# Building a Binder for Ribonucleoside-Diphosphate Reductase

The target is ribonucleoside-diphosphate reductase from Saccharopolyspora, possibly a single domain of it.

Target sequence: MARTDVAPARRRRRVIRLEQSAPRQQPPRRRRGYTVRFDIGGVTGHLTTNAYPDGKLGELWVHVDGQGTPISGFLASLSTAVSLGLQHGVPLETYVARYAGMRFDPSGPVADPDIGYAHSLPDYVFRRLALDYLDPATCTDLGITPPRSPDRAESAVQNTRWEHLSDKSQADLGHPT

Starting binder sequence: MEEILKAKYGNYLFKVEVKPERYDPDRYQVRVRVKDLGVNFERIYVLSDLTKEEAERLIEDIKKELQ

A model of the two together, with the target as the first chain:
């Protein structure tokens, strides 16, 4: 009694598949990043980053000095949560939009010349990350001012693109038999 | 960790260090410390899992920029 099956319309009609369900991908061994120390309102620590070979941020770690403090525990939790999201495909700009500009102590002037003043620990961290890992247009849309003139001493390191490093220039340094 | 380069460039001190990776003696990590001499600020760049040729090329590129 098969009444014809001409309804191939099992295609979703009101359901949108979200692209944010990408499998987790941790940064590989082949990666680039940095560590920067900070002092914000007397709270010292560091931000460590790890990027994929294509230069996108894949992981971060924020550590404050002082073992077992509540701030240290919450920053470890924040670091883990953001890193997992990045590794599952959440865009960094999503986090920057939420955390940059947050105002709570510790806060204050910072030695980082590109930032100058931190309204909170997350404000510093995510403004630093935006300047390093988002393009200038995206930073502008988020209200984050690019650094001054790019003629900075760090240009030598920042302009070295490791994807451009060729392993094809055979370094056979004149070893005949 | 062996220090390959130490150079003053403007108000900055650059230190470049290279070591083999622990998991593979044919792979290298390059560290570039950039210290501001006028304020208490520094950043340490880390590039991991480089071939010897890639590490040498990176160091030469940095030397050229610090000239």

The structures and all effects on binding described here are a computer model's estimates, presumably reasonable ones, and nothing has been measured.

## Strands 3 and 4 and the start of the helix

Is the V32L + Y45K + D49Q variant predicted to be better, worse or the same as the starting design for binding the target? On the binder's strand 4, Tyr45 lies against the target's Tyr34, Glu154 and Val157 and hydrogen-bonds to Glu154, while Asp49 sits on the target's Arg29 and Arg30. Val32, on strand 3, touches target Val157.

Worse, and by a wide predicted margin. Lys45 now meets only target Trp162, and the hydrogen bond to Glu154 is gone. Leu32 keeps Val157 and adds Trp162, and Gln49 keeps its arginine contacts. Losing tyrosine's ring and hydrogen bond probably hurts, though three substitutions arrive together and the whole pose shifts.

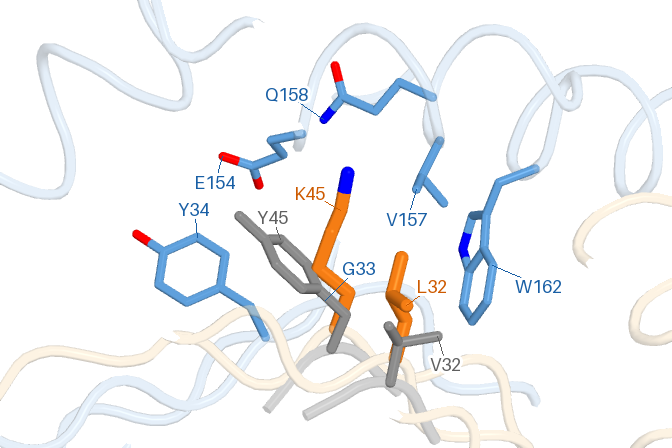
Close-up of Y45K and V32L near target Tyr34, Glu154, Val157 and Trp162, with the old side chains gray, the new ones orange and the target's residues blue. Each close-up shows one of several predicted models, with close polar atoms joined by dashes; the description keeps to bonds found in a majority of the models.

Which direction does predicted affinity for the target move with V32T + T51H + E54M? Val32 touches target Val157. Thr51, in the loop before the helix, has no lasting target contact. Glu54, at the helix start, forms a salt bridge with target Arg30 and touches Leu165.

Sharply downward, according to the model. It finds no placement worth trusting, so there are no new contacts to read. One plausible factor is that uncharged Met54 cannot replace the salt bridge to Arg30.

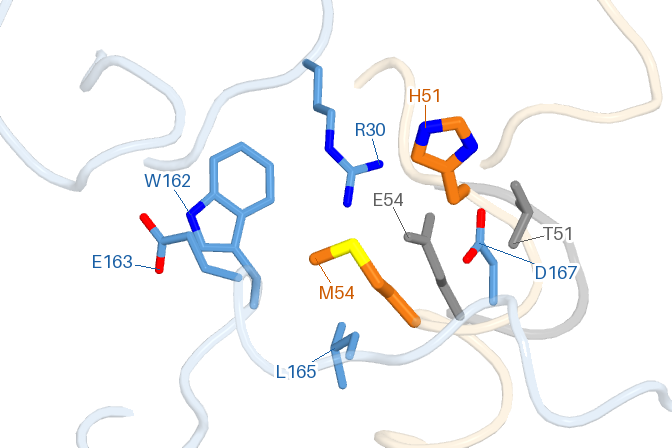
Close-up of E54M and T51H near target Arg30, Trp162 and Leu165, with the variant laid onto the earlier design's pose.

Following F14N + I44Q + L50T + E54F, how does the binder compare with the best design so far, still the starting one? Phe14 on strand 2 rests on target Ala153, and Leu50 at the end of strand 4 rests on Trp162. Ile44 pairs backbone to backbone with target Thr35, and Glu54 holds its salt bridge to Arg30.

It is predicted to bind far worse, again without a dependable pose. Polar Asn14 probably makes a poorer hydrophobic partner for Ala153 than phenylalanine does, but four changes at once leave the blame shared.

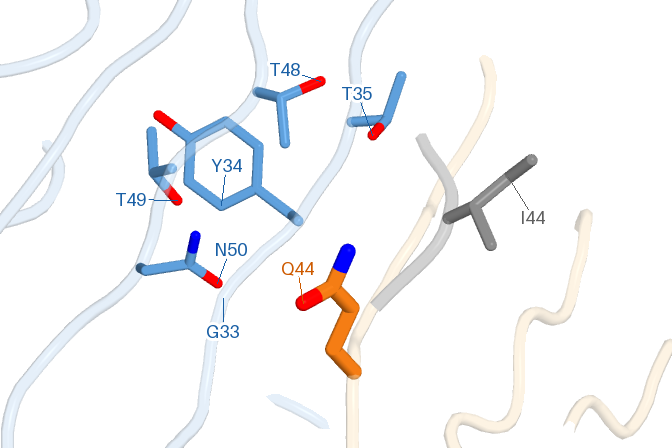
Close-up of I44Q near target Gly33, Tyr34 and Thr35, with the variant laid onto the earlier design's pose.

What happens to predicted affinity when Y23E + F41Y + V46Y + E54W is introduced into the binder? Tyr23, in a loop, lies on target Arg29. Phe41, at the start of strand 4, covers the target's Val36, Ala111, Asp112 and Pro113. Val46 pairs backbone to backbone with Gly33, and Glu54 bridges to Arg30.

It falls steeply in the prediction, and the model cannot settle on a pose. Trp54 is large but has no charge to offer Arg30, which may contribute. The other three substitutions cannot be judged separately.

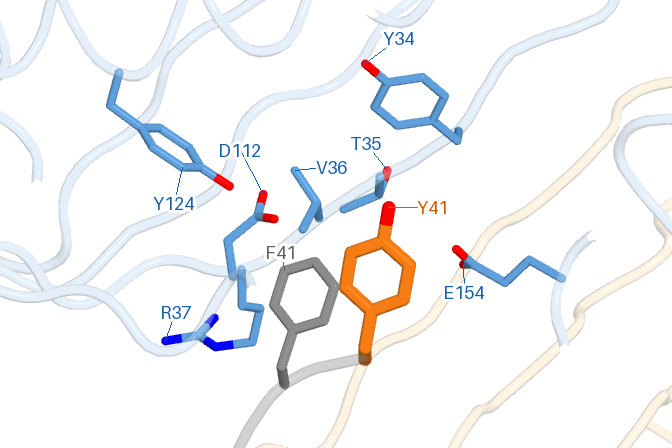
Close-up of F41Y near target Tyr34, Val36, Arg37 and Asp112, with the variant laid onto the earlier design's pose.

## Along strand 4

Will Y9K + D26T + F41M + V46F let the binder engage the target more strongly? Tyr9 on strand 1 rests on target Ala153, and Asp26 in a loop has no lasting target contact. Phe41 covers Val36, Ala111, Asp112 and Pro113, and Val46 contributes its backbone pairing with Gly33.

Yes, more strongly, the model predicts, and this becomes the best design so far. Phe46 keeps the backbone pairing and spreads over the target's Arg32, Gly33, Tyr34 and Thr48. Met41 retains only Asp112, Lys9 just grazes Ala153, and the binder's Leu58 reaches Leu165 as the pose shifts. The larger surface of Phe46 is the likeliest source of the gain, though no variant isolates it.

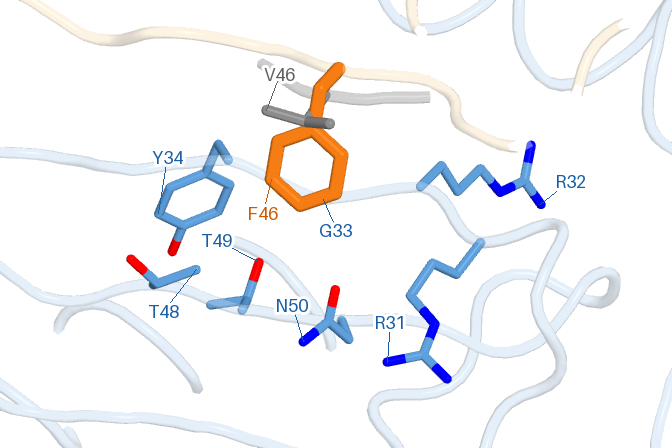
Close-up of V46F near target Arg31, Arg32, Gly33 and Tyr34.

Is the R27L + L47W + D61H variant predicted to be better, worse or the same as the best design so far? Arg27, in a loop, sits near target Arg30, like charge facing like. Leu47 on strand 4 lies against target Arg32 and Trp162, and Asp61 on the helix touches Arg161.

About the same, by prediction, so the best design so far stays in place. Trp47 keeps both partners and adds Thr160, to which His61 now hydrogen-bonds. Leu27 finds no lasting contact. The extra contacts bring no predicted gain, and nothing in them explains why.

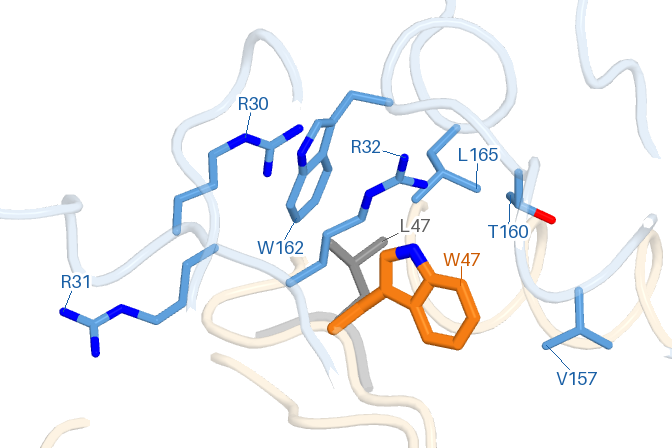
Close-up of L47W near target Arg32, Thr160 and Trp162.

Which direction does predicted affinity move with E42Y + R43W + S48E + L50T? All four lie on strand 4. Glu42 skims the target's Thr35, Val36 and Arg37. Arg43 rests on Tyr34 and forms a salt bridge with Asp132, despite having Arg128 nearby. Ser48 pairs by backbone with Arg31, and Leu50 brushes Arg30.

Far downward, in the model's estimate. Trp43 touches Tyr34, Val36 and Arg128, but being uncharged it gives up the salt bridge to Asp132, a likely cost. This happens even though Glu48 gains a salt bridge with target Arg31 and Tyr42 settles on Arg37. Elsewhere, Leu47 loses Trp162, and Asp49 loses its backbone hydrogen bond to Arg30.

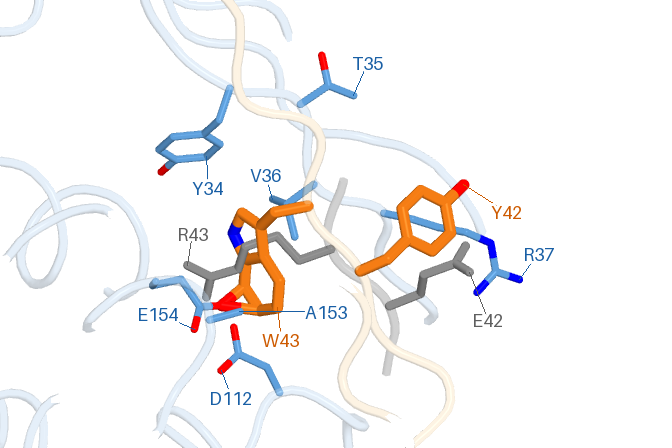
Close-up of R43W and E42Y near target Tyr34, Val36 and Arg37.

Following I44S + Y45G + E54W, how does the binder compare with the best design so far? Ile44 pairs by backbone with target Thr35. Tyr45 lies on Tyr34, Glu154 and Gln158, with a hydrogen bond to Glu154. Glu54 holds its salt bridge to Arg30.

It is predicted to bind far worse, with no reliable pose. Gly45 has no side chain to replace tyrosine's contacts, which probably matters, but the other two substitutions may matter as well.

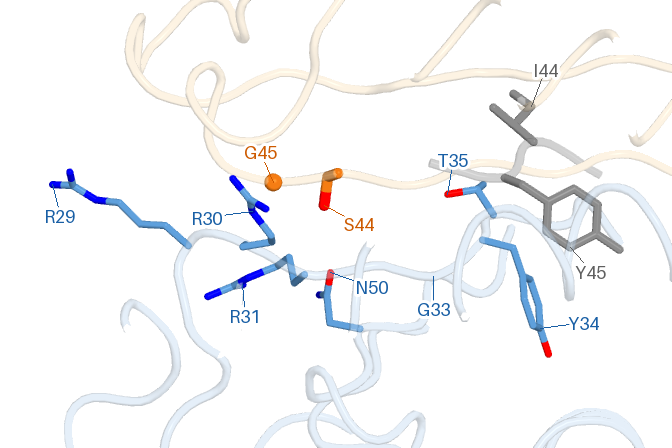
Close-up of Y45G and I44S near target Gly33, Tyr34 and Thr35, with the variant laid onto the earlier design's pose.

## Strands 2 to 4 and the outer helix

What happens to predicted affinity when Y12S + V34I + I44Q + D61G is introduced? Tyr12 on strand 2 only brushes target Glu154, while Val34 on strand 3 lies firmly against it. Ile44 pairs by backbone with Thr35, and Asp61 touches Arg161.

It falls, the model says, though less drastically than in the previous round. Ser12 hydrogen-bonds to target Arg161, Ile34 moves to Trp162, Gln44 keeps its backbone pairing, and Gly61 merely grazes Ser169. The shifted pose also brings the binder's Asp36 close to target Glu154, and repulsion between the two acids may be part of the cost.

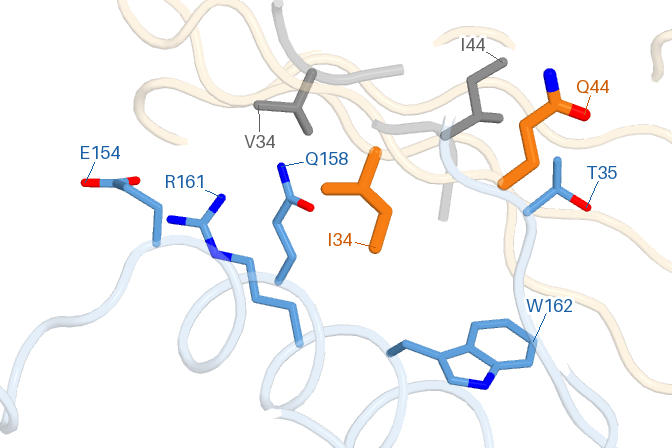
Close-up of I44Q and V34I near target Thr35, Glu154 and Trp162.

Will R27G + R43Q + L50F + D61P let the binder engage the target more strongly? Arg27 sits near target Arg30, and Arg43 bridges to Asp132 while resting on Tyr34. Leu50 brushes Arg30, and Asp61 touches Arg161.

No, far less strongly, by prediction. Gln43 touches only Val36 and, being neutral, cannot keep the salt bridge to Asp132, which is a likely weakness. Phe50 does gain Arg30 and Trp162, but Gly27 and Pro61 hold no lasting contact, and the pose moves.

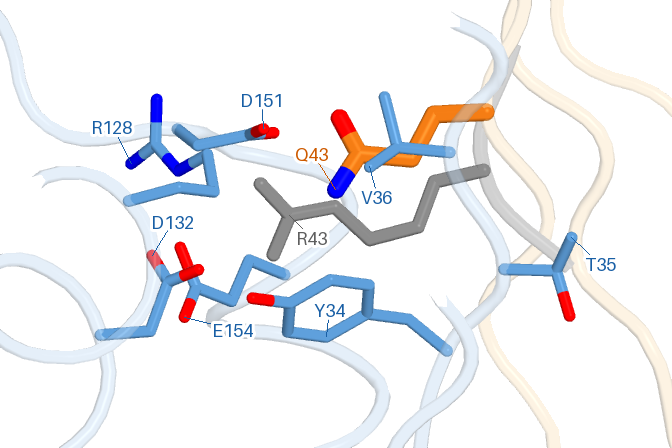
Close-up of R43Q near target Tyr34, Val36, Arg128 and Asp132.

Is the L47A + L58Q + D61N + E65P variant predicted to be better, worse or the same as the best design so far? Leu47 lies on target Arg32 and Trp162. On the helix, Leu58 meets Leu165, while Asp61 and Glu65 both touch Arg161.

Worse, in the model's view. Ala47 only skims Arg31 and Arg32, probably because it is too small to replace leucine's contact with Trp162. Gln58 and Asn61 make glancing contacts, Pro65 makes none that last, and Asp49 loses its backbone hydrogen bond to Arg30. The shares of the four cannot be separated.

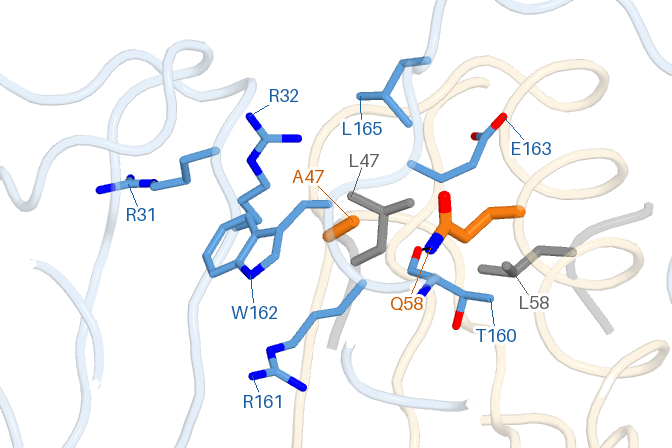
Close-up of L47A and L58Q near target Arg32, Trp162 and Leu165.

Which direction does predicted affinity move with V34T + D49S + L58I? Val34 lies against target Glu154. Asp49 sits on Arg29 and Arg30, with a backbone hydrogen bond to Arg30, and Leu58 meets Leu165.

Downward, the model estimates. Thr34 keeps its partner, and Ile58 only grazes Leu165. Ser49 still touches both arginines but loses the backbone hydrogen bond, and it lacks the negative charge that probably suits this basic patch. Ser48 gains a hydrogen bond to the backbone of Arg29, without rescuing the variant.

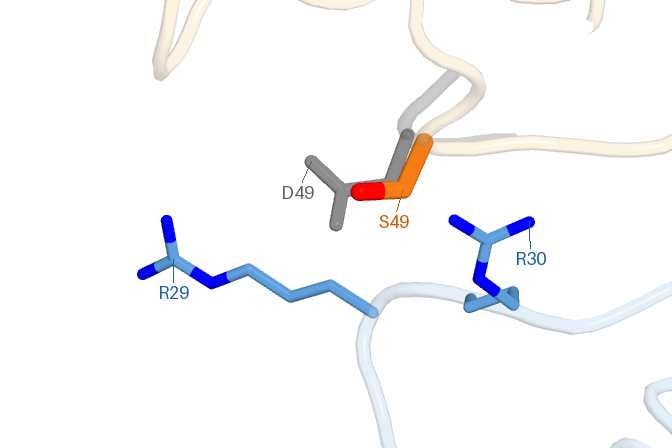
Close-up of D49S near target Arg29 and Arg30.

Following Y12K + S48A + D61H, how does the binder compare with the best design so far? Tyr12 brushes target Glu154, Ser48 pairs by backbone with Arg31, and Asp61 touches Arg161.

It is predicted to bind better, and it becomes the best design so far. Lys12 forms a salt bridge with target Glu154 and rests on Asp151, so a positive charge beside two acids is the likeliest help. Ala48 keeps the backbone pairing, His61 moves to Leu173, and Phe46 extends to Arg31. The three substitutions remain untested apart.

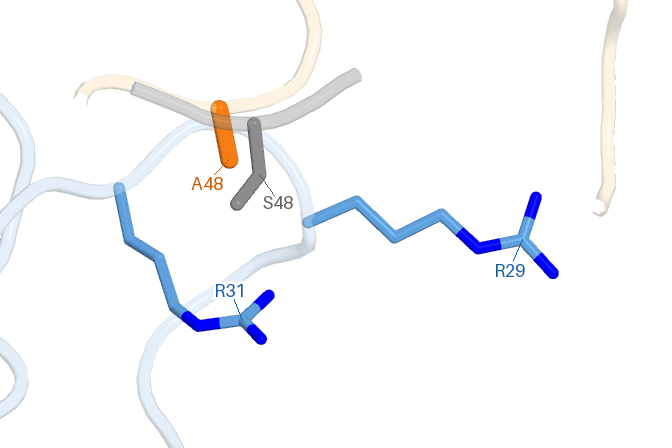
Close-up of S48A near target Arg29 and Arg31.

## Leu47, the nearby loops and the helix

What happens to predicted affinity when V39S + L47W + I62F is introduced? Val39, in the loop before strand 4, grazes target Ala111. Leu47 lies on Arg32 and Trp162, and Ile62 on the helix skims Val157.

It falls a long way in the prediction. No trustworthy pose emerges, so the contacts cannot explain the loss. L47W alone is a doubtful culprit, since it also appears in a round predicted to be about even.

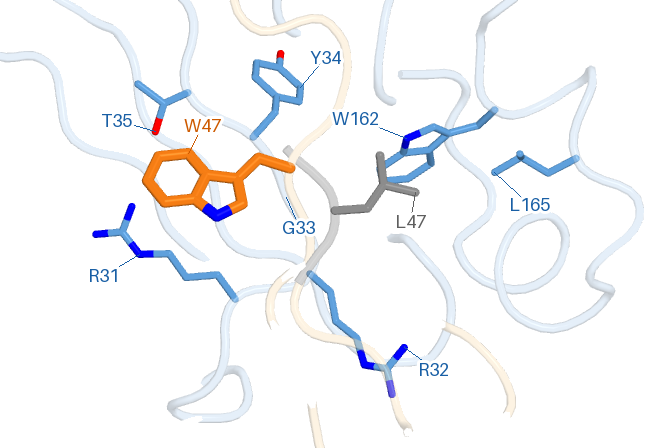
Close-up of L47W near target Arg32, Trp162 and Leu165.

Will G38V + V39S + L47W let the binder engage the target more strongly? Gly38 has no lasting target contact, its loop neighbor Val39 grazes Ala111, and Leu47 lies on Arg32 and Trp162.

No, much less strongly, the model predicts, and once more the pose is unreliable. Valine is bulkier and less flexible than glycine, so Val38 may disturb the loop, but this round cannot single it out.

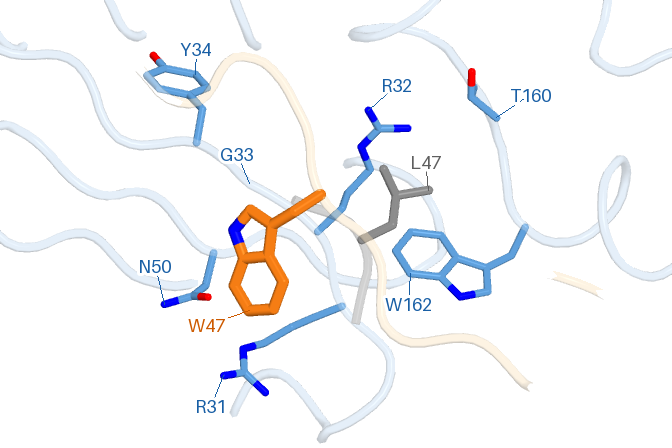
Close-up of L47W near target Arg32, Thr160 and Trp162, with the variant laid onto the earlier design's pose.

Is the N11H + R31T + L47W variant predicted to be better, worse or the same as the best design so far? The binder's Asn11, in a loop, and its own Arg31, on strand 3, have no lasting target contact. Leu47 keeps Arg32 and Trp162.

Far worse, by prediction, with no pose to rely on. The earlier contacts do not explain the size of the drop.

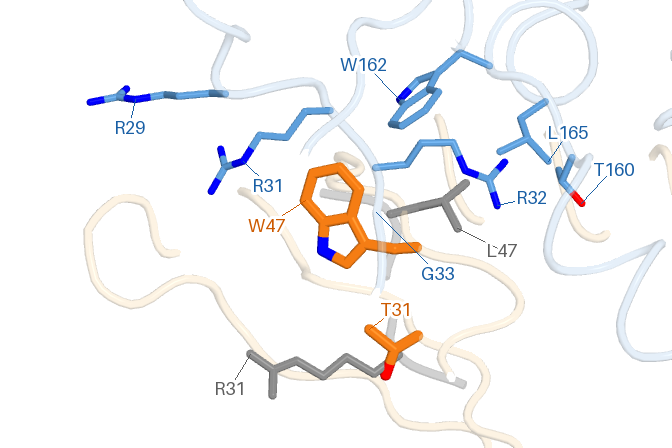
Close-up of L47W and R31T near target Arg32, Trp162 and Leu165, with the variant laid onto the earlier design's pose.

Which direction does predicted affinity move with V18A + N40G + F46S + H61D? Val18 on strand 2 has no lasting target contact, and Asn40 in a loop grazes Ala111. Phe46 covers the target's Arg31, Arg32, Gly33 and Tyr34, and His61 meets Leu173.

Downward, the model says. Ser46 keeps the backbone pairing with Gly33 but none of phenylalanine's broad coverage, a probable reason for the loss. Asp61 holds no lasting contact. Lys12 gains a salt bridge with Asp151, while hydrogen bonds from Asp49 to Arg30 and from Arg57 to the backbone of Leu165 disappear.

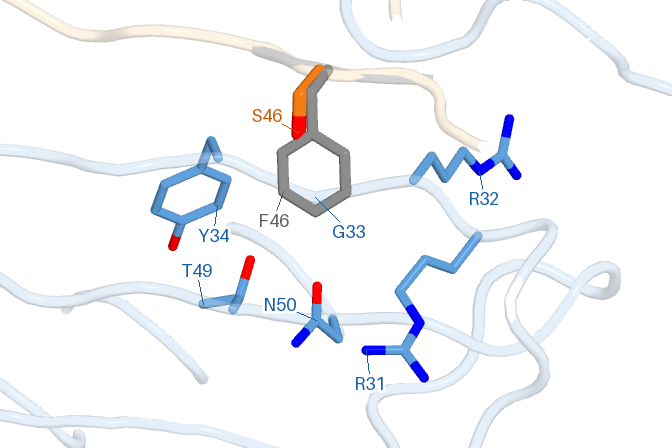
Close-up of F46S near target Arg31, Arg32, Gly33 and Tyr34.

Following Y23Q + I44S + H61L, how does the binder compare with the best design so far? Tyr23 lies on target Arg29, Ile44 pairs by backbone with Thr35, and His61 meets Leu173.

It is predicted to bind far worse, without a dependable pose. Gln23 lacks the aromatic ring that rests on Arg29, which may contribute, but the substitutions are not separated.

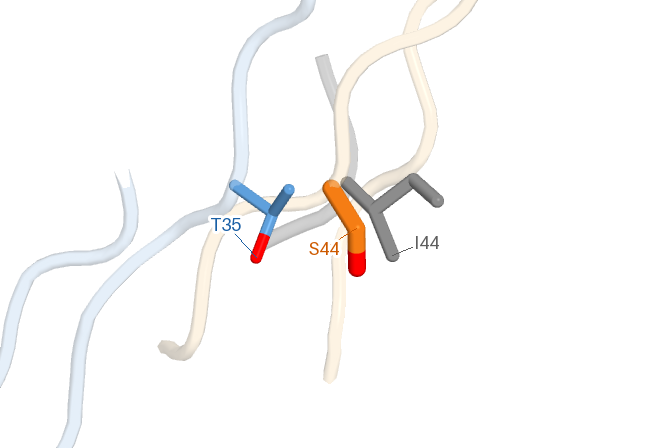
Close-up of I44S near target Thr35, with the variant laid onto the earlier design's pose.

## The design that stands at the end

The best design overall carries Y9K + Y12K + D26T + F41M + V46F + S48A + D61H, and it is predicted to bind better than the starting design.

Final binder sequence: MEEILKAKKGNKLFKVEVKPERYDPTRYQVRVRVKDLGVNMERIYFLADLTKEEAERLIEHIKKELQ

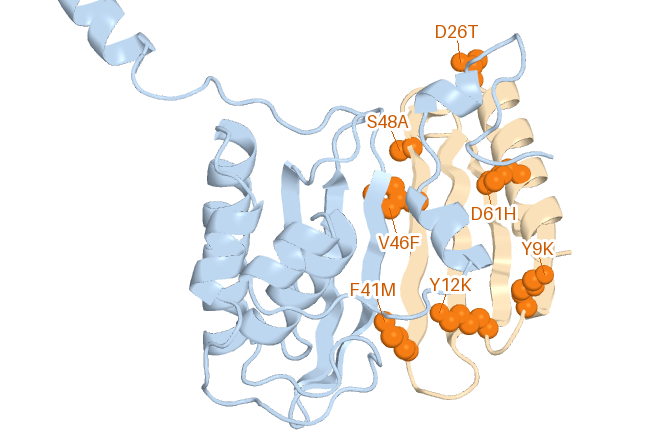
The whole final complex, with the target pale blue, the binder pale orange and the side chains that differ from the start shown as orange spheres.

## What this target wants from a binder

The predictions favor a binder whose strand 4 pairs with the target's strand around Arg31 to Thr35 and carries the right side chains along it. Position 43 wants arginine's positive charge for Asp132, and both neutral replacements sit in variants that lose heavily. Position 45 wants tyrosine, for Tyr34 and Glu154. Position 46 wants the broad phenylalanine, while serine there accompanies a loss. Position 47 suits leucine against Trp162. Alanine looks too small, and tryptophan is unsettled, even in one round and present in three large losses.

Charge should answer charge. Asp49 and Glu54 face a basic patch at Arg29 and Arg30, and every neutral replacement tried there appears in a losing variant. Lys12 faces Asp151 and Glu154, where a positive charge looks welcome. Tyr23 seems best left aromatic, beside Arg29.

It is also wise to avoid polar side chains at position 44, although its only recorded target contact is through the backbone, and to keep leucine at 58. Position 48 accepts small alanine. Because the substitutions always came in groups, each of these lessons is a lead to test singly, not a settled rule.